Researcher: The target is bacterial 8-oxo-dGTP diphosphatase.

Target sequence: MKENISVVAGMLYKKGKFLIGRRLPDDLGGGYWEFPGGKREEKESSEHCLIRELNEELGIVVESFSFFTSYDYEHPDKIYDLCFYLVTGYKGSIIMNAHDKLEWVSIDDMKNYKLLPGESPLMKKLNEENFK

Starting binder: MGEGEQERRFRAAKRDGLALLEEYMKAPTKENAKRFLKKLRPILRRLNPLTTPKAKAAYKILFHLFKRIRRDPGMPQEEARAVTEKRKRELEAQ

Co-folded model of the target and the binder:
């Protein structure tokens, strides 16, 4: 039986663009771009995880968010339960605690970025819905 | 909070962080990685509210290490020791 890992990520959305960050080159998945987020802790709700991770990684206090989608992404040794929230309101200035670059990117321009493979189903859904 | 108090809290967190990194490097097993991460999180929480440049740099250094180990706590011990030692050197420079 493969290990299940719950991951929560925030899709900060502002003026038609989403915030993505590039993992450090010496990290696992280094050089790939991702929506900010991380592993859910034991006995932690997905909503609390979202708020905590965005505070840790970006220094912000999330105020407005809603569930967007979730799905499993299978890896040889693990199954990642990926949960994505749309984030439309926060306080504070974004700081770069976890990435070596942050960019606001429209859906149309996402094709120019090397996103983590596990985010491909998310991108398909975003393109099929009203986020074009 | 005044800068004097921030500097005091920074120095204490840095000292505790360096000691923790040394302890982990002695035996960076998967089991010890779990304990390491549990002990590192409170140190990160002590650094997070500090606004001085050194404290911000220390937070980033330790948070990068935290995420690296959390993503692969069972990495080979030689690799775990190397990534931790790199971050220790960076923290010492703060």
């Amino acid at each position: 039986m493969k290990e299940n890992i719950s991951v929560v990520a925030g899709m900060l959305y502002k003026k038609g663009k989403f915030l993505i960050g590039r993992r450090l080159p010496d990290d696992l998945g280094g050089g790939y771009w991702e929506f900010p987020g991380g592993k859910r802790e034991e006995k932690e709700s997905s909503e609390h995880c979202l708020i905590r991770e965005l505070n840790e990684e970006l220094g912000i206090v999330v105020e407005s968010f809603s569930f967007f989608t979730s799905y499993d992404y299978e890896h040889p040794d693990k199954i990642y339960d990926l949960c994505f929230y749309l984030v439309t309101g926060y306080k504070g200035s974004i700081i770069m605690n976890a990435h070596d670059k942050l960019e606001w990117v429209s859906i149309d321009d996402m094709k120019n970025y090397k996103l983590l493979p596990g985010e491909s189903p998310l991108m398909k859904k975003l393109n099929e819905e009203n986020f074009k | 909070m005044g800068e004097g108090e921030q500097e005091r809290r920074f120095r204490a967190a840095k000292r505790d962080g360096l000691a923790l990194l040394e302890e982990y490097m002695k035996a960076p097993t998967k089991e010890n990685a779990k304990r390491f991460l549990k002990k590192l999180r409170p140190i990160l929480r002590r650094l997070n509210p500090l606004t001085t440049p050194k404290a911000k740099a220390a937070y980033k250094i330790l948070f990068h290490l935290f995420k690296r180990i959390r993503r692969d706590p069972g990495m080979p011990q030689e690799e775990a020791r190397a990534v931790t030692e790199k971050r220790k050197r960076e923290l010492e420079a703060q």

Modeller: Nothing here is measured; all structures and effects on binding are model predictions.

Researcher: First is K60V+R71E, on binder helix 3. K60 hydrogen-bonds to the target's M96 backbone and rests against N97; R71 forms salt bridges with target D27 and E34, beside R23 and L28. Does this help or hurt?

Modeller: It hurts predicted binding, so the starting binder remains the working design. V60 still touches N97, but its hydrocarbon side chain cannot hydrogen-bond. E71 loses the salt bridges, bonding through its backbone to target K78 instead. Either loss could matter.

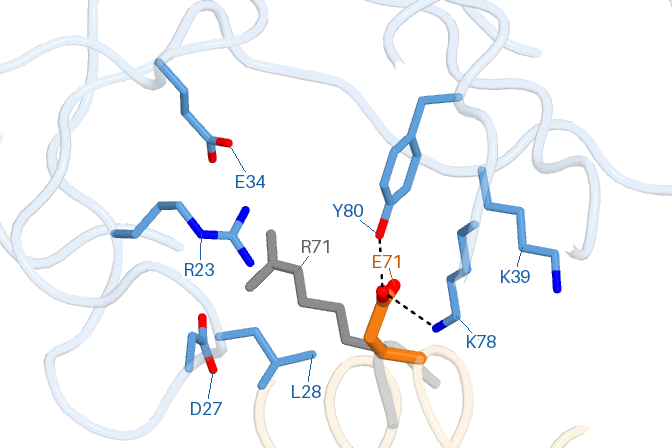
R71E near target R23, D27 and E34, with the old side chain gray, the new orange and target residues blue. Only one of the repeated predictions is pictured each time, with dashes for its possible hydrogen bonds; the text follows the consensus of the predictions, so the two can differ.

Researcher: Is F63Y+R70W+R71H an upgrade? Besides changing R71, it replaces F63, which lies against target E56, E57, N97 and A98, and R70, which bonds to target K39 and pairs with E53.

Modeller: No, a large predicted downgrade. No reliable bound arrangement emerges. Trading charged arginines for rings may suit this acidic surface poorly, but the effects cannot be separated.

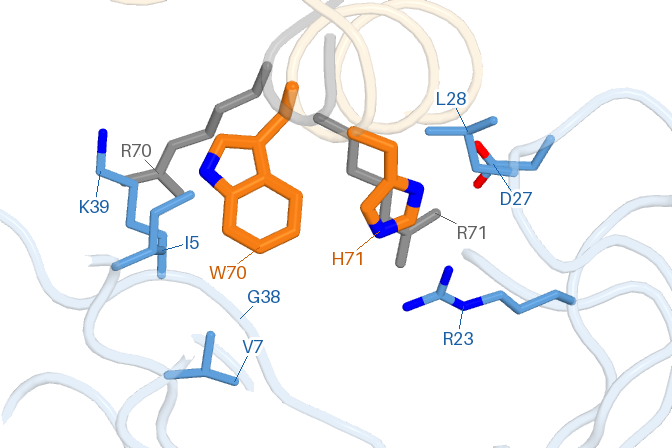
R71H and R70W near target R23, D27 and K39.

Researcher: Verdict on F63R+R71K, replacing the ring beside target A98 and the arginine bridging D27 and E34?

Modeller: Strongly detrimental in the model, with the binder's placement uncertain. Lysine keeps the charge, but may lack arginine's reach, or burying a charge at 63 may be costly.

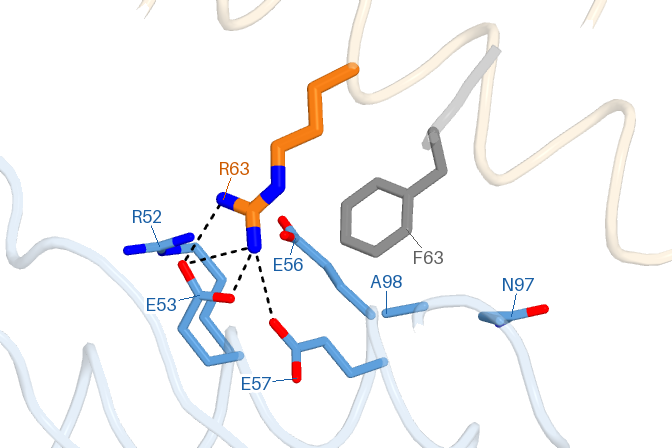
F63R near target E56, E57 and A98.

Researcher: Comment on whether R41S+F63Q favours or disfavours binding. R41, on binder helix 2, pairs with target E41 and E56, close to R52; F63 provides the neighbouring packing.

Modeller: It heavily disfavours predicted binding, leaving no trustworthy pose. Serine cannot form those salt bridges and glutamine is more polar than phenylalanine, so both are suspects.

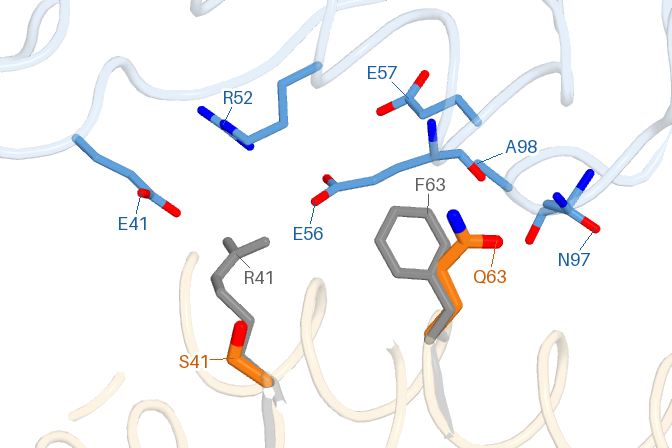
F63Q and R41S, overlaid on the earlier pose, near target E41, E56 and A98.

Researcher: Does R41N+R68Y help or hurt? It replaces the partner of those same glutamates and a helix 3 arginine leaning on target D27.

Modeller: It is predicted to hurt badly, and the binder finds no settled position. Removing positive charge opposite acidic residues is a plausible cause.

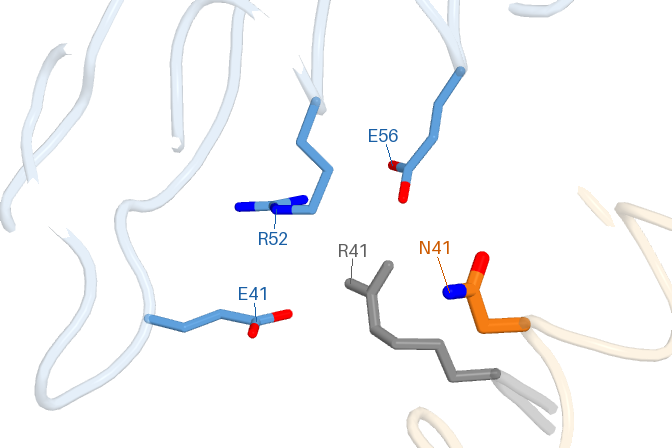
R41N near target E41, R52 and E56.

Researcher: Is R41Y+H64I+R70W an upgrade? Both arginines pair with target glutamates, while H64, on helix 3, touches target L24 and A98 and bonds to the N97 backbone.

Modeller: No, a steep computed downgrade, without a dependable pose. These bulky or greasy replacements probably suit polar partners poorly, though none is tested alone.

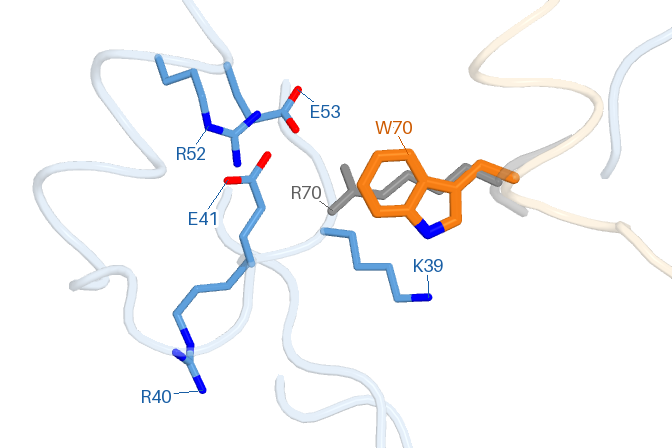
R70W near target K39, R52 and E53.

Researcher: Verdict on R71E+R87K? R71 bridges target D27 and E34, and R87, on binder helix 4, pairs with target D26.

Modeller: Detrimental, by prediction. E71 pairs with target R23 but gives up the acidic partners, while K87 makes no lasting contact. The new salt bridge apparently cannot repay the losses.

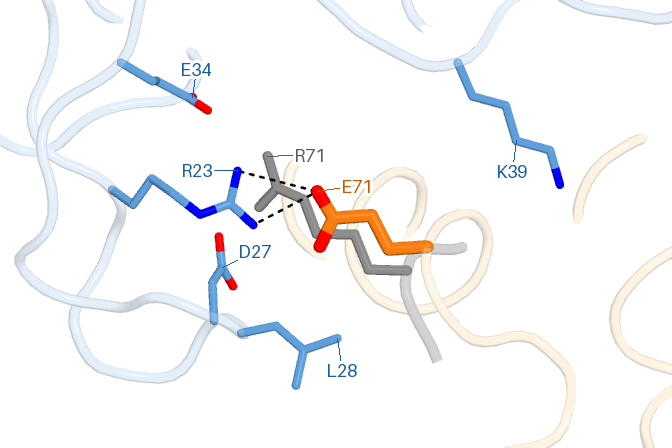
R71E near target R23, D27 and E34.

Researcher: Does R41Y+R87N favour or disfavour binding? These arginines hold target E41 and E56, and D26, respectively.

Modeller: It sharply disfavours modelled binding, with no convincing placement. Every R41 replacement so far shares that result, suggesting an anchoring role, although each comes with other substitutions.

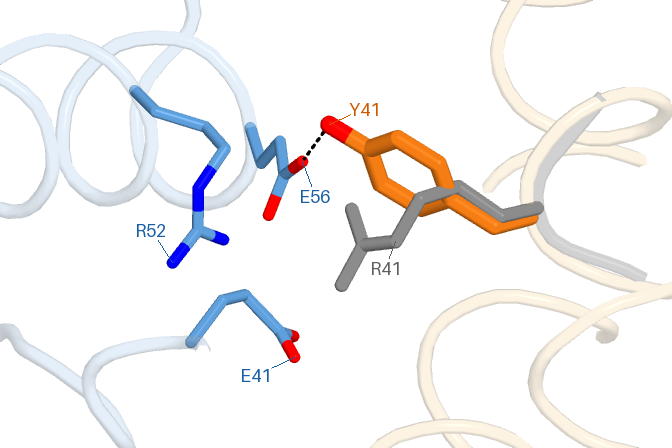
R41Y near target E41, R52 and E56.

Researcher: Does R68E+R70E help or hurt? R68 rests on target D27, and R70 engages K39 and E53.

Modeller: It hurts in the prediction. E68 brings negative charge next to target D26 and D27, probably causing repulsion. E70 still touches K39 but loses the hydrogen bonds and the E53 salt bridge.

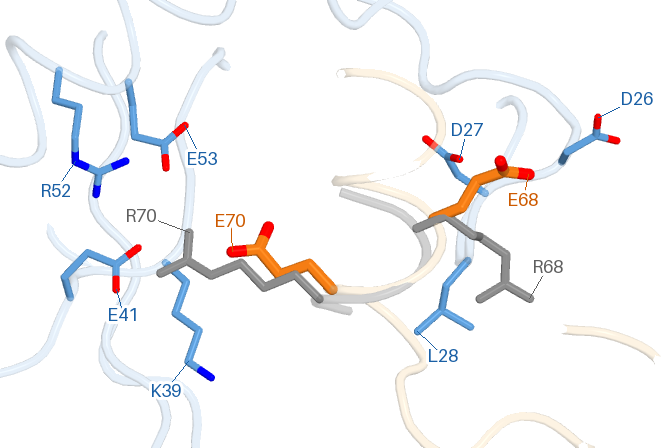
R70E and R68E near target D26, D27, K39 and E53.

Researcher: Is N48Q+K60R an upgrade? N48, on helix 2, hydrogen-bonds to target N55, and K60 to the M96 backbone.

Modeller: Yes, a large predicted upgrade, and it becomes the working design. Q48 bonds to both the side chain and backbone of N55. R60 keeps M96 and N97 and adds the target's H99 backbone. Longer side chains with similar chemistry seem to reach additional partners, though the credit cannot be divided.

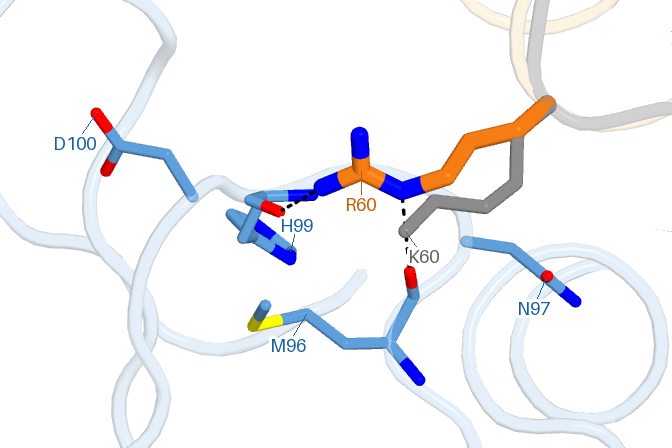
K60R near target M96, N97 and H99.

Researcher: Verdict on R60Q+F63M? R60 holds those backbone groups, and F63 covers target E56, E57, N97 and A98.

Modeller: Beneficial, the model predicts, so this is now the working design. Q60 hydrogen-bonds to N97 instead, M63 touches only E56, and binder R68 gains a bond to the target's D26 backbone. Flexible methionine may let the helix settle better, but the contacts don't clearly explain the gain.

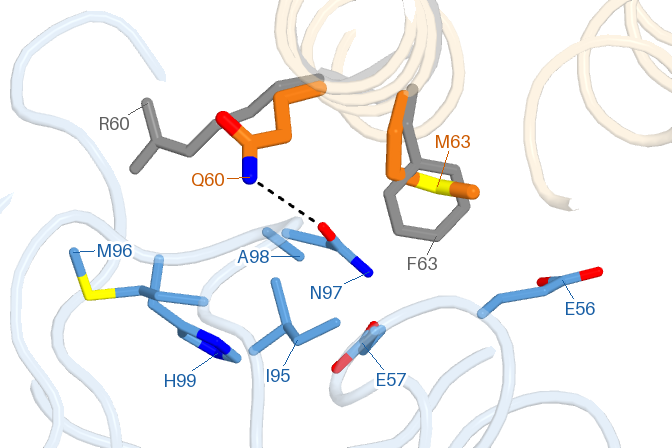
R60Q and F63M near target E56, M96 and N97.

Researcher: Comment on whether M63A+R71D favours or disfavours binding. M63 sits against target E56, and R71 still bridges D27 and E34.

Modeller: It greatly disfavours predicted binding, and no clear pose survives. Alanine probably leaves a gap, while aspartate would face like charges.

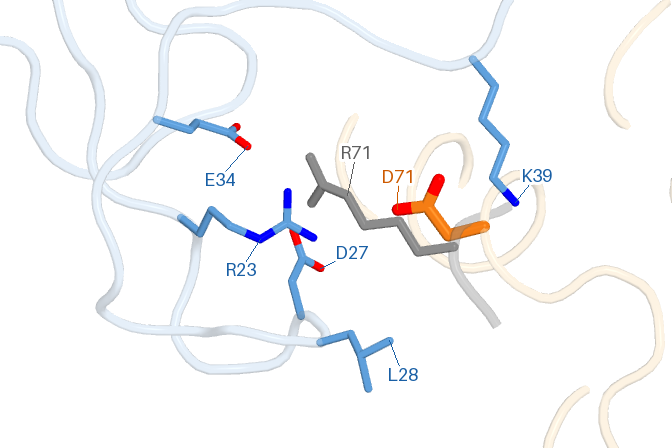
R71D near target R23, D27 and E34.

Researcher: Does Y59R+M63L+D72N help or hurt? Y59, on helix 3, bonds to the target's E56 backbone and lies against N97. M63 touches E56, and D72, in a binder loop, touches target L28.

Modeller: It hurts considerably in the model. R59 keeps the backbone bond but leaves N97, L63 shifts to N97 and A98, and N72 has no stable partner. Binder K67 also loses its salt bridge to target E53, so the helix may sit less well.

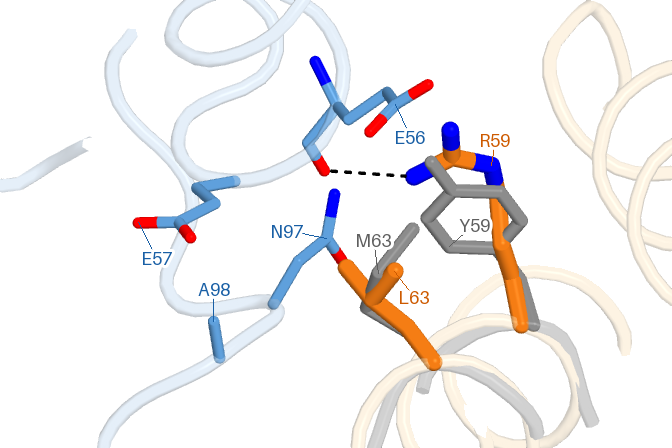
M63L and Y59R near target E56, N97 and A98.

Researcher: Is R11L+Q60R+R70Q an upgrade? R11, on helix 1, has no regular target contact. Q60 bonds to target N97, and R70 engages K39, E41 and E53, close to R52.

Modeller: Yes, a predicted upgrade, carried forward as the working design. L11 stays out of contact, R60 regains the M96 backbone, and Q70 simply rests against K39. Binder K30 now pairs with target E3, and M63 reaches A98. Relieving repulsion from R52 may offset the lost salt bridges, but no substitution is isolated.

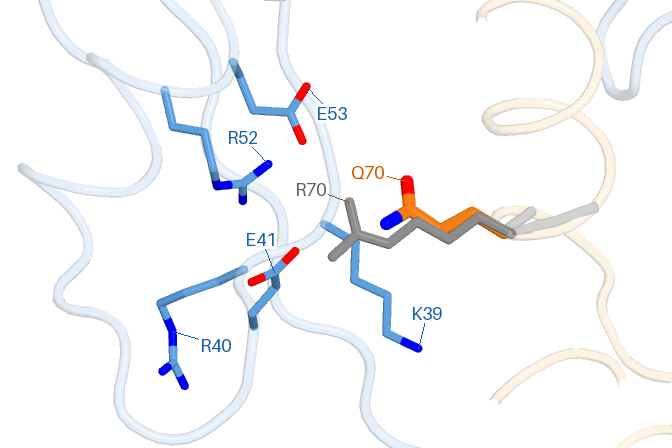
R70Q near target K39, R52 and E53.

Researcher: Verdict on K67H+R68G? K67, on helix 3, pairs with target E53 and E57 and bonds to the G37 backbone. R68 contacts target D26 and D27.

Modeller: Severely detrimental, as computed. H67 hydrogen-bonds to E57 without the salt bridges, G68 only grazes D27, and binder R87 loses D26. Histidine is probably too short and weakly charged, and glycine may loosen the helix.

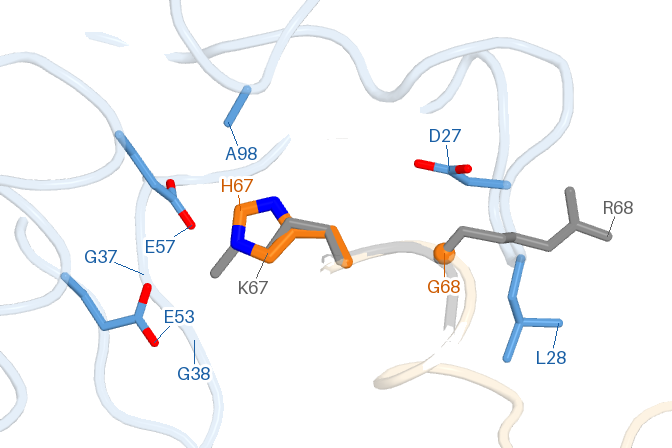
K67H and R68G near target D27, G37, E53 and E57.

Researcher: Does M63R+Q70N favour or disfavour binding? M63 lies against target E56 and A98, and Q70 against K39.

Modeller: It disfavours predicted binding, despite R63 forming salt bridges with target E53, E56 and E57 and N70 adding a backbone bond to K39. The contacts don't readily explain this; lost A98 packing or the cost of burying charge may contribute.

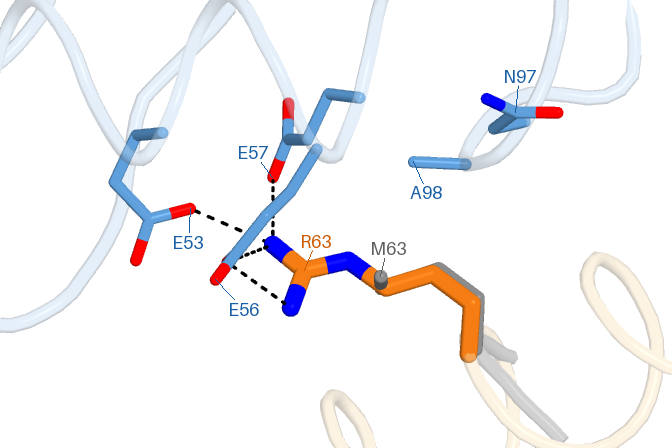
M63R near target E53, E56, E57 and A98.

Researcher: Which design is best overall?

Modeller: The one carrying R11L+N48Q+K60R+F63M+R70Q, predicted to bind far better than the start, with a confidently modelled interface.

Final binder: MGEGEQERRFLAAKRDGLALLEEYMKAPTKENAKRFLKKLRPILRRLQPLTTPKAKAAYRILMHLFKRIQRDPGMPQEEARAVTEKRKRELEAQ

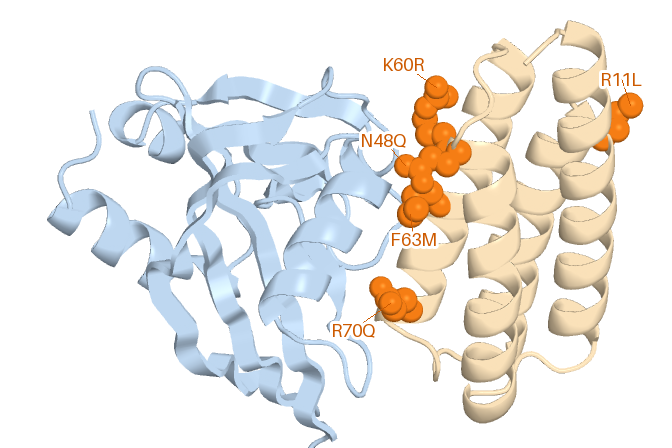
The final complex, with the target pale blue, the binder pale orange and substituted side chains as orange spheres.

Researcher: What does this target want from a binder?

Modeller: The predictions favour long, positive side chains facing its acidic patches: binder R41 at target E41 and E56, K67 at E53 and E57, R71 at D27 and E34, and R68, K86 and R87 around D26 and D27. They favour long hydrogen-bonding residues at binder 48 and 60, and Y59, M63 and H64 packed around target N97 and A98. Neutral glutamine suits binder 70, near target K39 and R52.

Avoid acids at binder 68, 70 and 71, tryptophan at 70, arginine or alanine at 63, and replacing R41 or K67. Because substitutions always come in combination, each preference is an inference, and extra salt bridges alone do not guarantee better predicted binding.